Student: The target is a bacterial UPF0033 domain-containing protein, with this sequence: MTPPIDRASLVPGATVDFEDMGCGDLAIALMDAMKPLQPGQILKVRALDSGAVEDIPAWCRMRGHALLLSPDEQDREHYYIQKGA

The starting nanobody, numbered sequentially along its chain rather than by an antibody scheme, is: QVQLQESGGGLVQAGDSLRLSCAASGRTSNLKIYGWFRQAPGKEREFVAGIYWDSGSTHYADFVKGRFTISRDNVKNTVYLQMNSLKPEDTAVYYCAATYTIDLPREARFYLYWGQGTQVTVSS

Modelled complex:
Amino acid sequence: MTPPIDRASLVPGATVDFEDMGCGDLAIALMDAMKPLQPGQILKVRALDSGAVEDIPAWCRMRGHALLLSPDEQDREHYYIQKGA
Amino acid sequence: QVQLQESGGGLVQAGDSLRLSCAASGRTSNLKIYGWFRQAPGKEREFVAGIYWDSGSTHYADFVKGRFTISRDNVKNTVYLQMNSLKPEDTAVYYCAATYTIDLPREARFYLYWGQGTQVTVSS
């Protein structure tokens, strides 16, 4: 059994809070927030919009970023996204 | 979408004061931090001052500390830069910028929204 990713071991290159920002604006904000990071660095994102649970994973796939963690029982609000090449 | 519009720039003499304004409109309720940057010809944009929107806590670049004051008006969705004791070295285009980051960045690349800039020219 593979242990889950340890949230404490992830060191974000930037942390942003989008609150309840909707899907169209969310995609643009994610693109802009990711731009200053280098490949391999992590963007920690607080996103509360109900569509984010589907929109952020889809955005990561489209842009080639790795979604390391999504909200869960330990942290209901944050996504950890690693910038791809 | 967020729009930032600066005003209040102009031509002044060394020692004079100016107050810059930055009106924010659009989806601004989620913005955490506003900052002022400046850019002289041939130079990169440099941090001048920043403010945490919710707490009102302020931060300044070393070169402007004591002469400039950043403030905000929650009702008008406006950020100000009061610039006193202006020097010819302060001549630059001044930009208002905003970001969703929770910690105030001093590097321009972390600011997501930018105004068009307002020219400040200080003659000796």

Tutor: All structures and binding effects here are computed predictions, not measurements.

Student: What does Tyr100Asp do in the binder's CDR3 loop?

Tutor: It ranks worse, so the starting design remains the current lead. Tyr100 lies against the target's Val16, Phe18 and Met21, and forms a backbone hydrogen bond with the target's Asp17. With aspartate, the model finds no reliable binding arrangement. A short, charged side chain probably suits this hydrophobic patch poorly, especially with an acidic residue nearby.

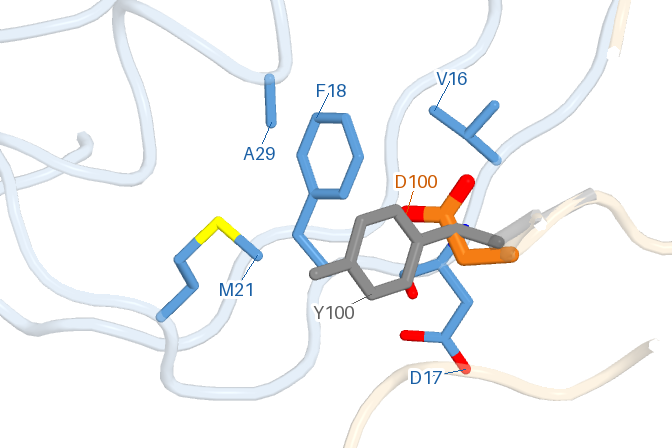
Tyr100Asp overlaid on the earlier design's pose near target Val16, Asp17, Phe18 and Met21, with the old side chain gray, the new one orange and target residues blue. Throughout, dashed lines are the polar contacts of just the one model drawn; the text follows the consensus of the predictions, so the two can differ.

Student: What about Leu104Asn, further along CDR3?

Tutor: This candidate ranks far better and becomes the current lead. Leu104 has no consistent contact with the target, and asparagine only grazes the target's Gly13 and Ala14. The clearer change is next door: the binder's Asp103 now rests against the target's Thr15 and hydrogen-bonds to both its backbone and its side chain. Asparagine may favor a loop shape that brings Asp103 into place.

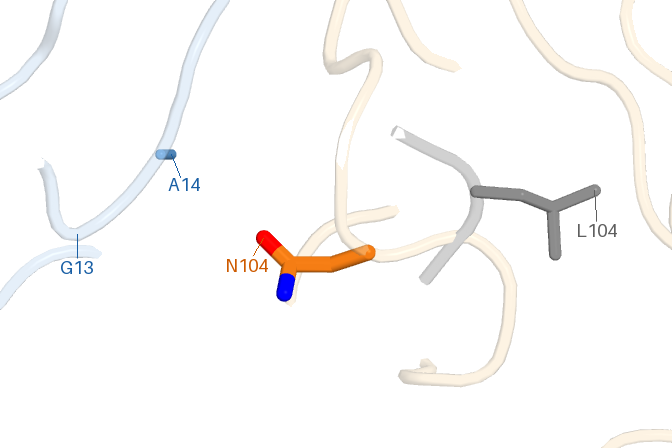
Leu104Asn beside target Gly13 and Ala14, with the old binder overlaid on the new pose.

Student: And Ile33Val, in CDR1?

Tutor: The model makes it more likely to bind, so Val33 joins Asn104 in the current lead. Neither isoleucine nor valine keeps a steady hold on the target, and a hydrogen bond from the binder's Asn30 to the target's Glu19 disappears. The contacts do not explain this gain.

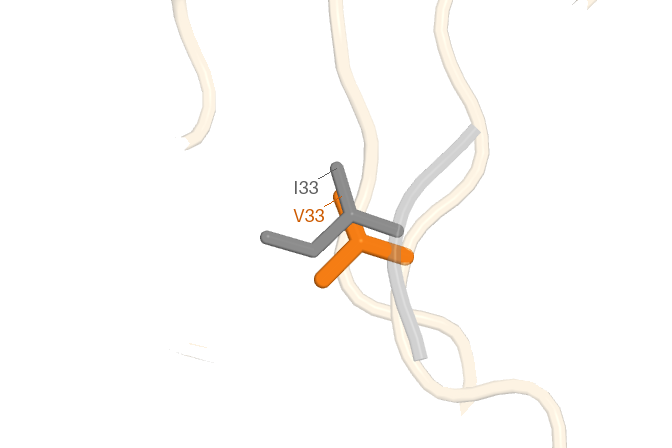
Ile33Val, with no target residue close enough to be drawn.

Student: How does Leu112Lys fare in CDR3?

Tutor: The modelled interface deteriorates sharply, and Leu112 stays. Leucine sits against Asp32 and Ala33 on a target helix. Lysine keeps touching Asp32 and forms a salt bridge with it, but loses Ala33, while the binder's Asn30 loses contact with the target's Met21. A salt bridge near solvent often gains little, because both charges must give up some water. Here it apparently cannot replace the nonpolar contact.

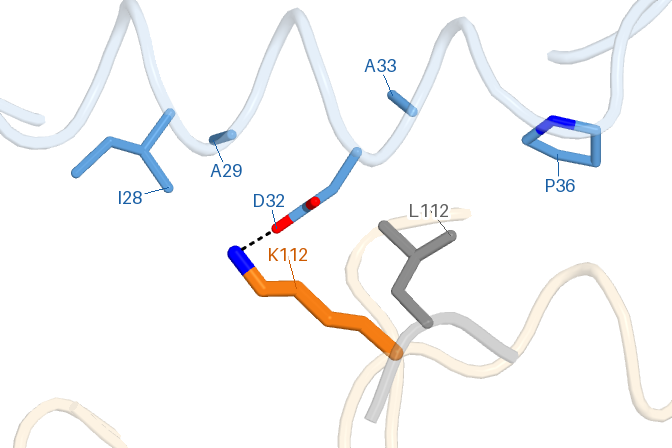
Leu112Lys with target Ile28, Ala29, Asp32, Ala33 and Pro36.

Student: What happens with Thr101Trp, also in CDR3?

Tutor: It ranks far worse, and the current lead is unchanged. Threonine only brushes the target's Ala14, Thr15 and Val16. With tryptophan there is no dependable pose, so the cause is uncertain. Its large double ring may not fit the space available.

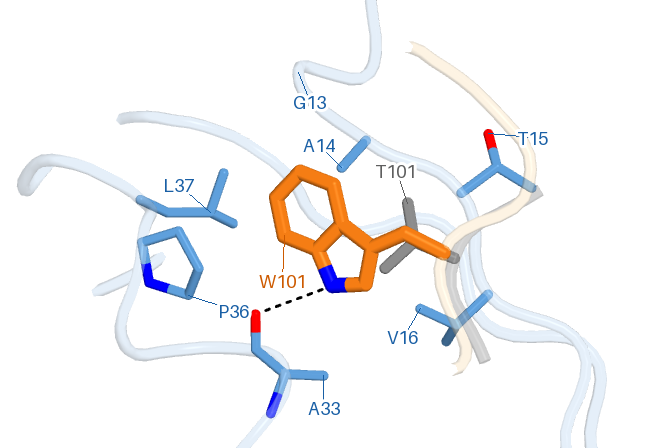
Thr101Trp with target Ala14, Thr15, Val16, Ala33, Pro36 and Leu37.

Student: And Ile102Gln, at the next position?

Tutor: By the model, this candidate is much less likely to bind, so Ile102 stays. Isoleucine leans on the target's Thr15, and their backbones share a hydrogen bond, as neighboring strands do. Glutamine leaves the model without a convincing complex. Isoleucine branches at its beta carbon, which favors an extended backbone, and the flexible, unbranched glutamine may support that pairing less well.

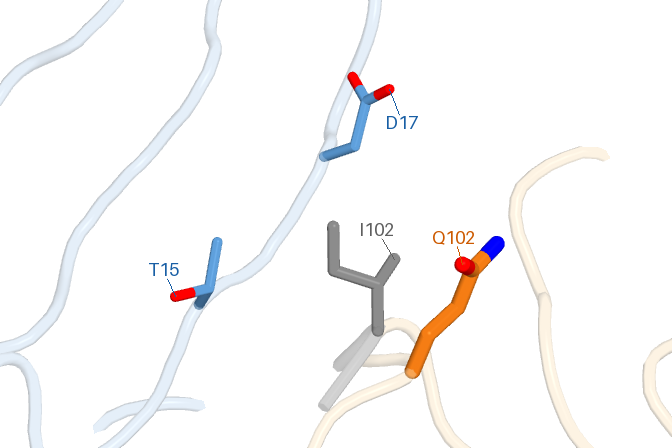
Ile102Gln near target Thr15 and Asp17.

Student: What does Arg27Tyr do in CDR1?

Tutor: It ranks worse and is not carried forward. Arg27 rests against Asp25 on the target's helix, and in the starting design they also form a salt bridge. Tyrosine hardly reaches that residue. A long, positive side chain seems a better partner for this acidic spot than a neutral ring.

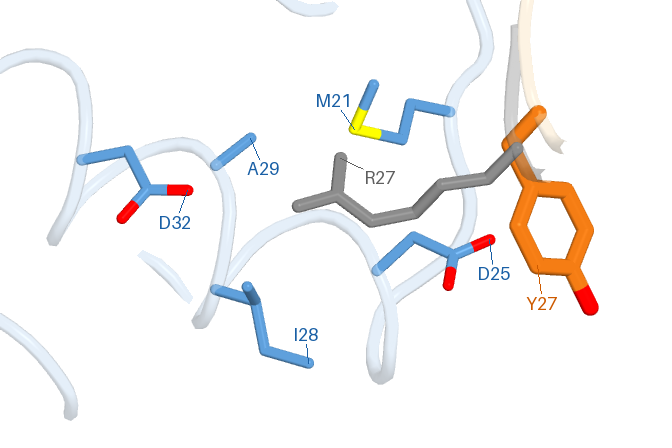
Arg27Tyr with target Met21, Asp25, Ile28, Ala29 and Asp32.

Student: How about Ile102Ala?

Tutor: The modelled interface deteriorates greatly, so the current lead keeps isoleucine. No trustworthy pose emerges to replace the contact and backbone bond with the target's Thr15. Alanine is small and nonpolar, so glutamine's length or polarity cannot account for both results. What they share is the lack of a beta branch.

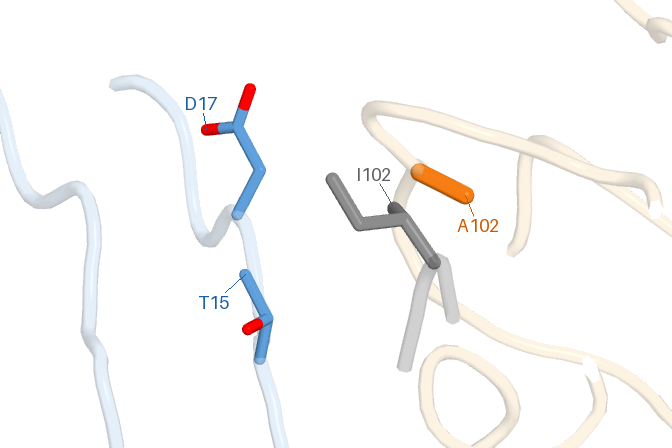
Ile102Ala near target Thr15 and Asp17.

Student: What comes of Tyr100Ser?

Tutor: This candidate ranks worse, and Tyr100 remains. In the current lead, tyrosine touches the target's Val16, Phe18, Met21 and Ala29. Serine keeps the backbone bond to the target's Asp17 and adds a hydrogen bond to that residue's backbone, but of the hydrophobic patch it retains only Phe18.

The binder's CDR1 contacts shift too. Arg27 leaves the target's Asp25 for a salt bridge and hydrogen bond with Asp20, and Asn30 trades the target's Met21 for Glu19. The binder's Asp54 also escapes the like charge of Glu19. These changes apparently fail to make up for the ring's broad coverage, which aspartate lacks as well.

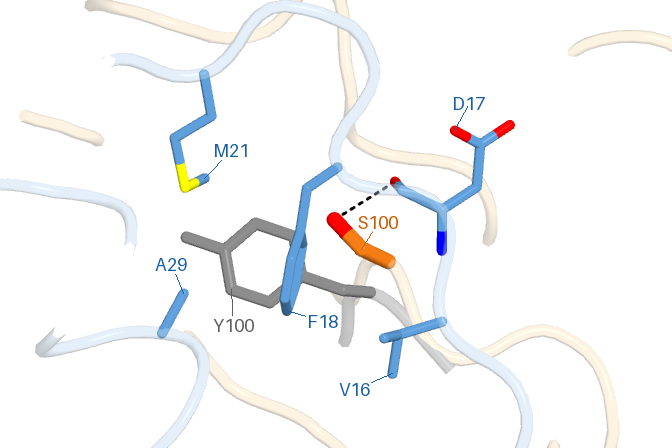
Tyr100Ser with target Val16, Asp17, Phe18, Met21 and Ala29.

Student: And Ile102Val?

Tutor: It ranks about the same, so the current lead stands. Valine preserves both the contact and the backbone bond with the target's Thr15, and the binder's Asn30 regains its hydrogen bond to the target's Glu19. Valine is shorter than isoleucine but also beta-branched, which fits the idea that the branch matters.

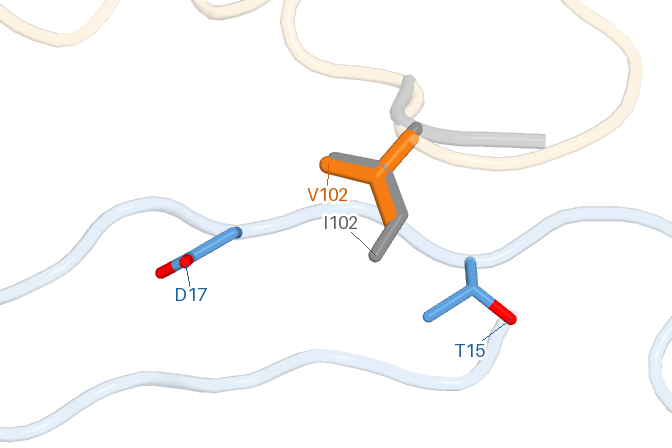
Ile102Val near target Thr15 and Asp17.

Student: What is the effect of Leu112Phe?

Tutor: The modelled interface improves, and Phe112 enters the current lead. Like leucine, phenylalanine lies against the target's Asp32 and Ala33, although the binder's Tyr100 loses contact with the target's Val16. No new partner accounts for the gain, but the ring may cover the same helix surface more fully. Alongside the lysine result, this suggests a preference for nonpolar bulk.

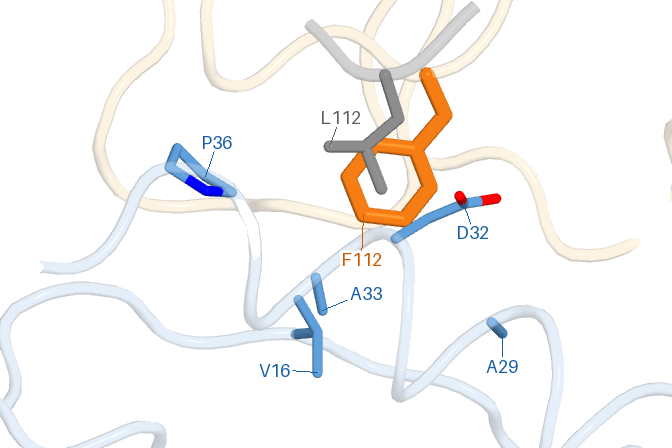
Leu112Phe with target Val16, Ala29, Asp32, Ala33 and Pro36.

Student: How does Thr101Phe turn out?

Tutor: It ranks better and becomes the current lead. Where threonine only skims the target's strand, phenylalanine nestles among the target's Ala14, Val16, Ala33, Pro36 and Leu43, a hydrophobic pocket between strands and helix. The binder's Phe112 also gains contact with the target's Phe18 and Ala29, while its Phe110 loses the target's Leu37. A single ring seems to fit where tryptophan may be too large, though the tryptophan candidate also has leucine at binder position 112.

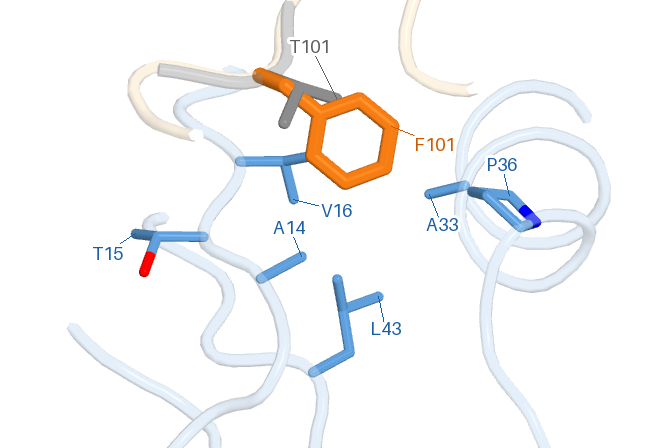
Thr101Phe with target Ala14, Val16, Ala33, Pro36 and Leu43.

Student: What about Phe101Val?

Tutor: The model rates it less likely to bind, so Phe101 stays. Of the target's pocket residues, valine reaches only Val16, and the binder's Phe112 loses the target's Phe18 and Ala29. The binder's Tyr100 picks up Ala29 and its Phe110 recovers the target's Leu37, but this seems insufficient. Valine is hydrophobic yet, like threonine, probably too short to fill the pocket.

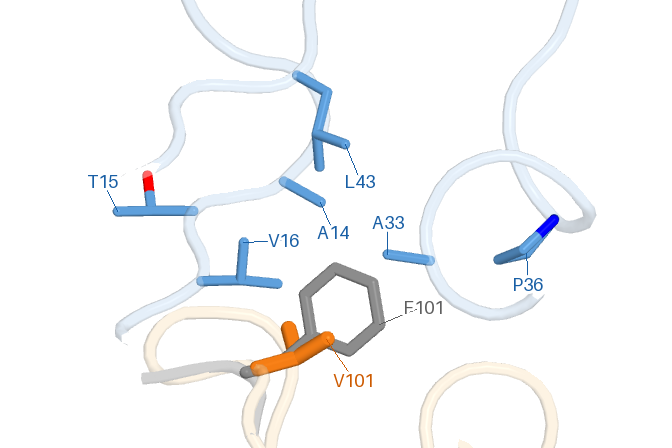
Phe101Val with target Ala14, Val16, Ala33, Pro36 and Leu43.

Student: What does Ile102Thr do?

Tutor: The ranking is essentially unchanged, and the current lead retains Ile102. Threonine keeps the backbone bond to the target's Thr15 without isoleucine's snug contact, and the binder's Arg27 loses touch with the target's Asp25. Threonine is polar but beta-branched. Since isoleucine, valine and threonine all serve while glutamine and alanine do not, shape appears to matter more here than hydrophobicity.

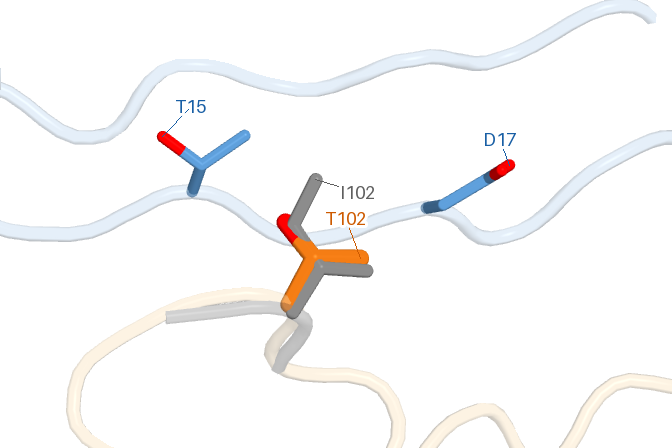
Ile102Thr near target Thr15 and Asp17.

Student: And Arg109Glu, in CDR3?

Tutor: This candidate is about as likely to bind, by the model, and is not adopted. Both arginine and glutamate lie against the target's Pro36. Proline has no charge, so the contact probably relies on the carbon portion of either side chain, which would explain why reversing the charge matters little.

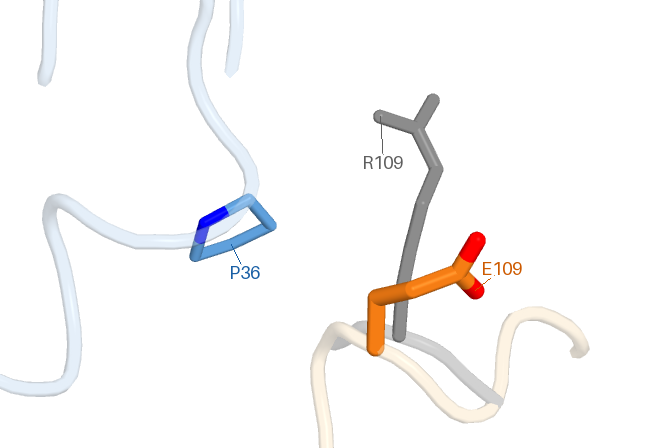
Arg109Glu beside target Pro36.

Student: What about its neighbor, Ala108Pro?

Tutor: The modelled interface holds steady, and the current lead keeps Ala108. Neither residue makes a lasting contact with the target. Proline restricts the backbone, but the loop seems to accept that without benefiting.

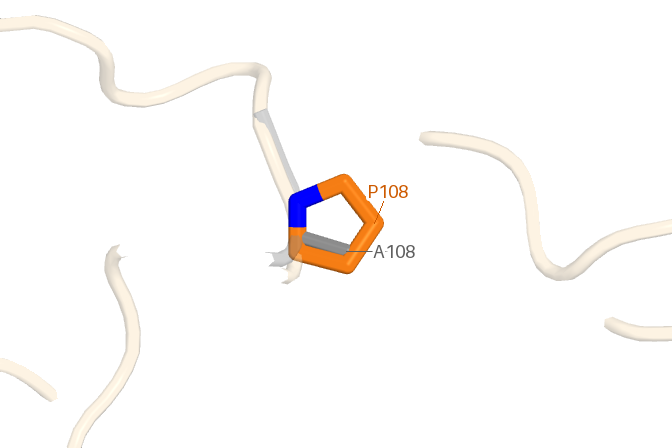
Ala108Pro, with no target residue near enough to be shown.

Student: Which design is best overall?

Tutor: The one carrying Ile33Val + Thr101Phe + Leu104Asn + Leu112Phe. It ranks far better than the start, and its interface is predicted with confidence. Its sequence is: QVQLQESGGGLVQAGDSLRLSCAASGRTSNLKVYGWFRQAPGKEREFVAGIYWDSGSTHYADFVKGRFTISRDNVKNTVYLQMNSLKPEDTAVYYCAATYFIDNPREARFYFYWGQGTQVTVSS

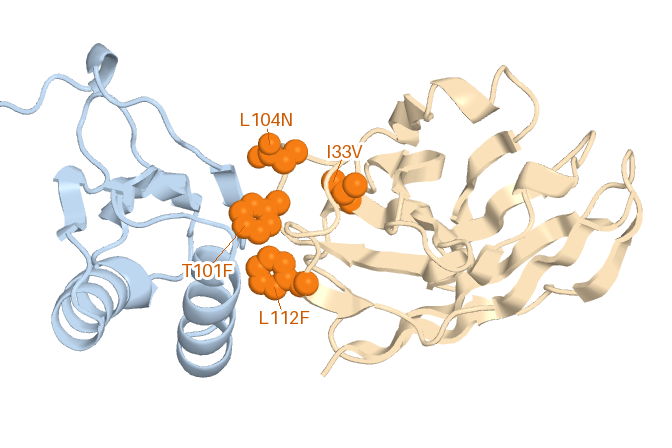
The whole final complex, with the target pale blue, the binder pale orange and the side chains that differ from the start as orange spheres.

Student: So what does this target want from a binder?

Tutor: The predictions favor a CDR3 that pairs with the target's strand at Thr15 and Asp17 and covers the adjoining hydrophobic surface with rings. On the binder, that means Tyr100 over the target's Phe18 and Met21, Phe101 in the pocket lined by Ala14, Val16, Ala33, Pro36 and Leu43, and Phe112 against the helix at Ala29, Asp32 and Ala33. Binder position 102 needs a beta-branched side chain, and Asn104 is favored, probably because it helps Asp103 hydrogen-bond to the target's Thr15.

In CDR1, the favored design pairs Arg27 with the target's Asp25 and Lys32 with its Asp17 and Glu19, though no candidate varies Lys32. Val33 helps for unclear reasons. Binder positions 108 and 109 tolerate the substitutions tried.

The predictions argue against small polar residues at binder position 100, short side chains or tryptophan at 101, glutamine or alanine at 102, and tyrosine at 27. They also warn against giving up nonpolar contact at 112 for a salt bridge.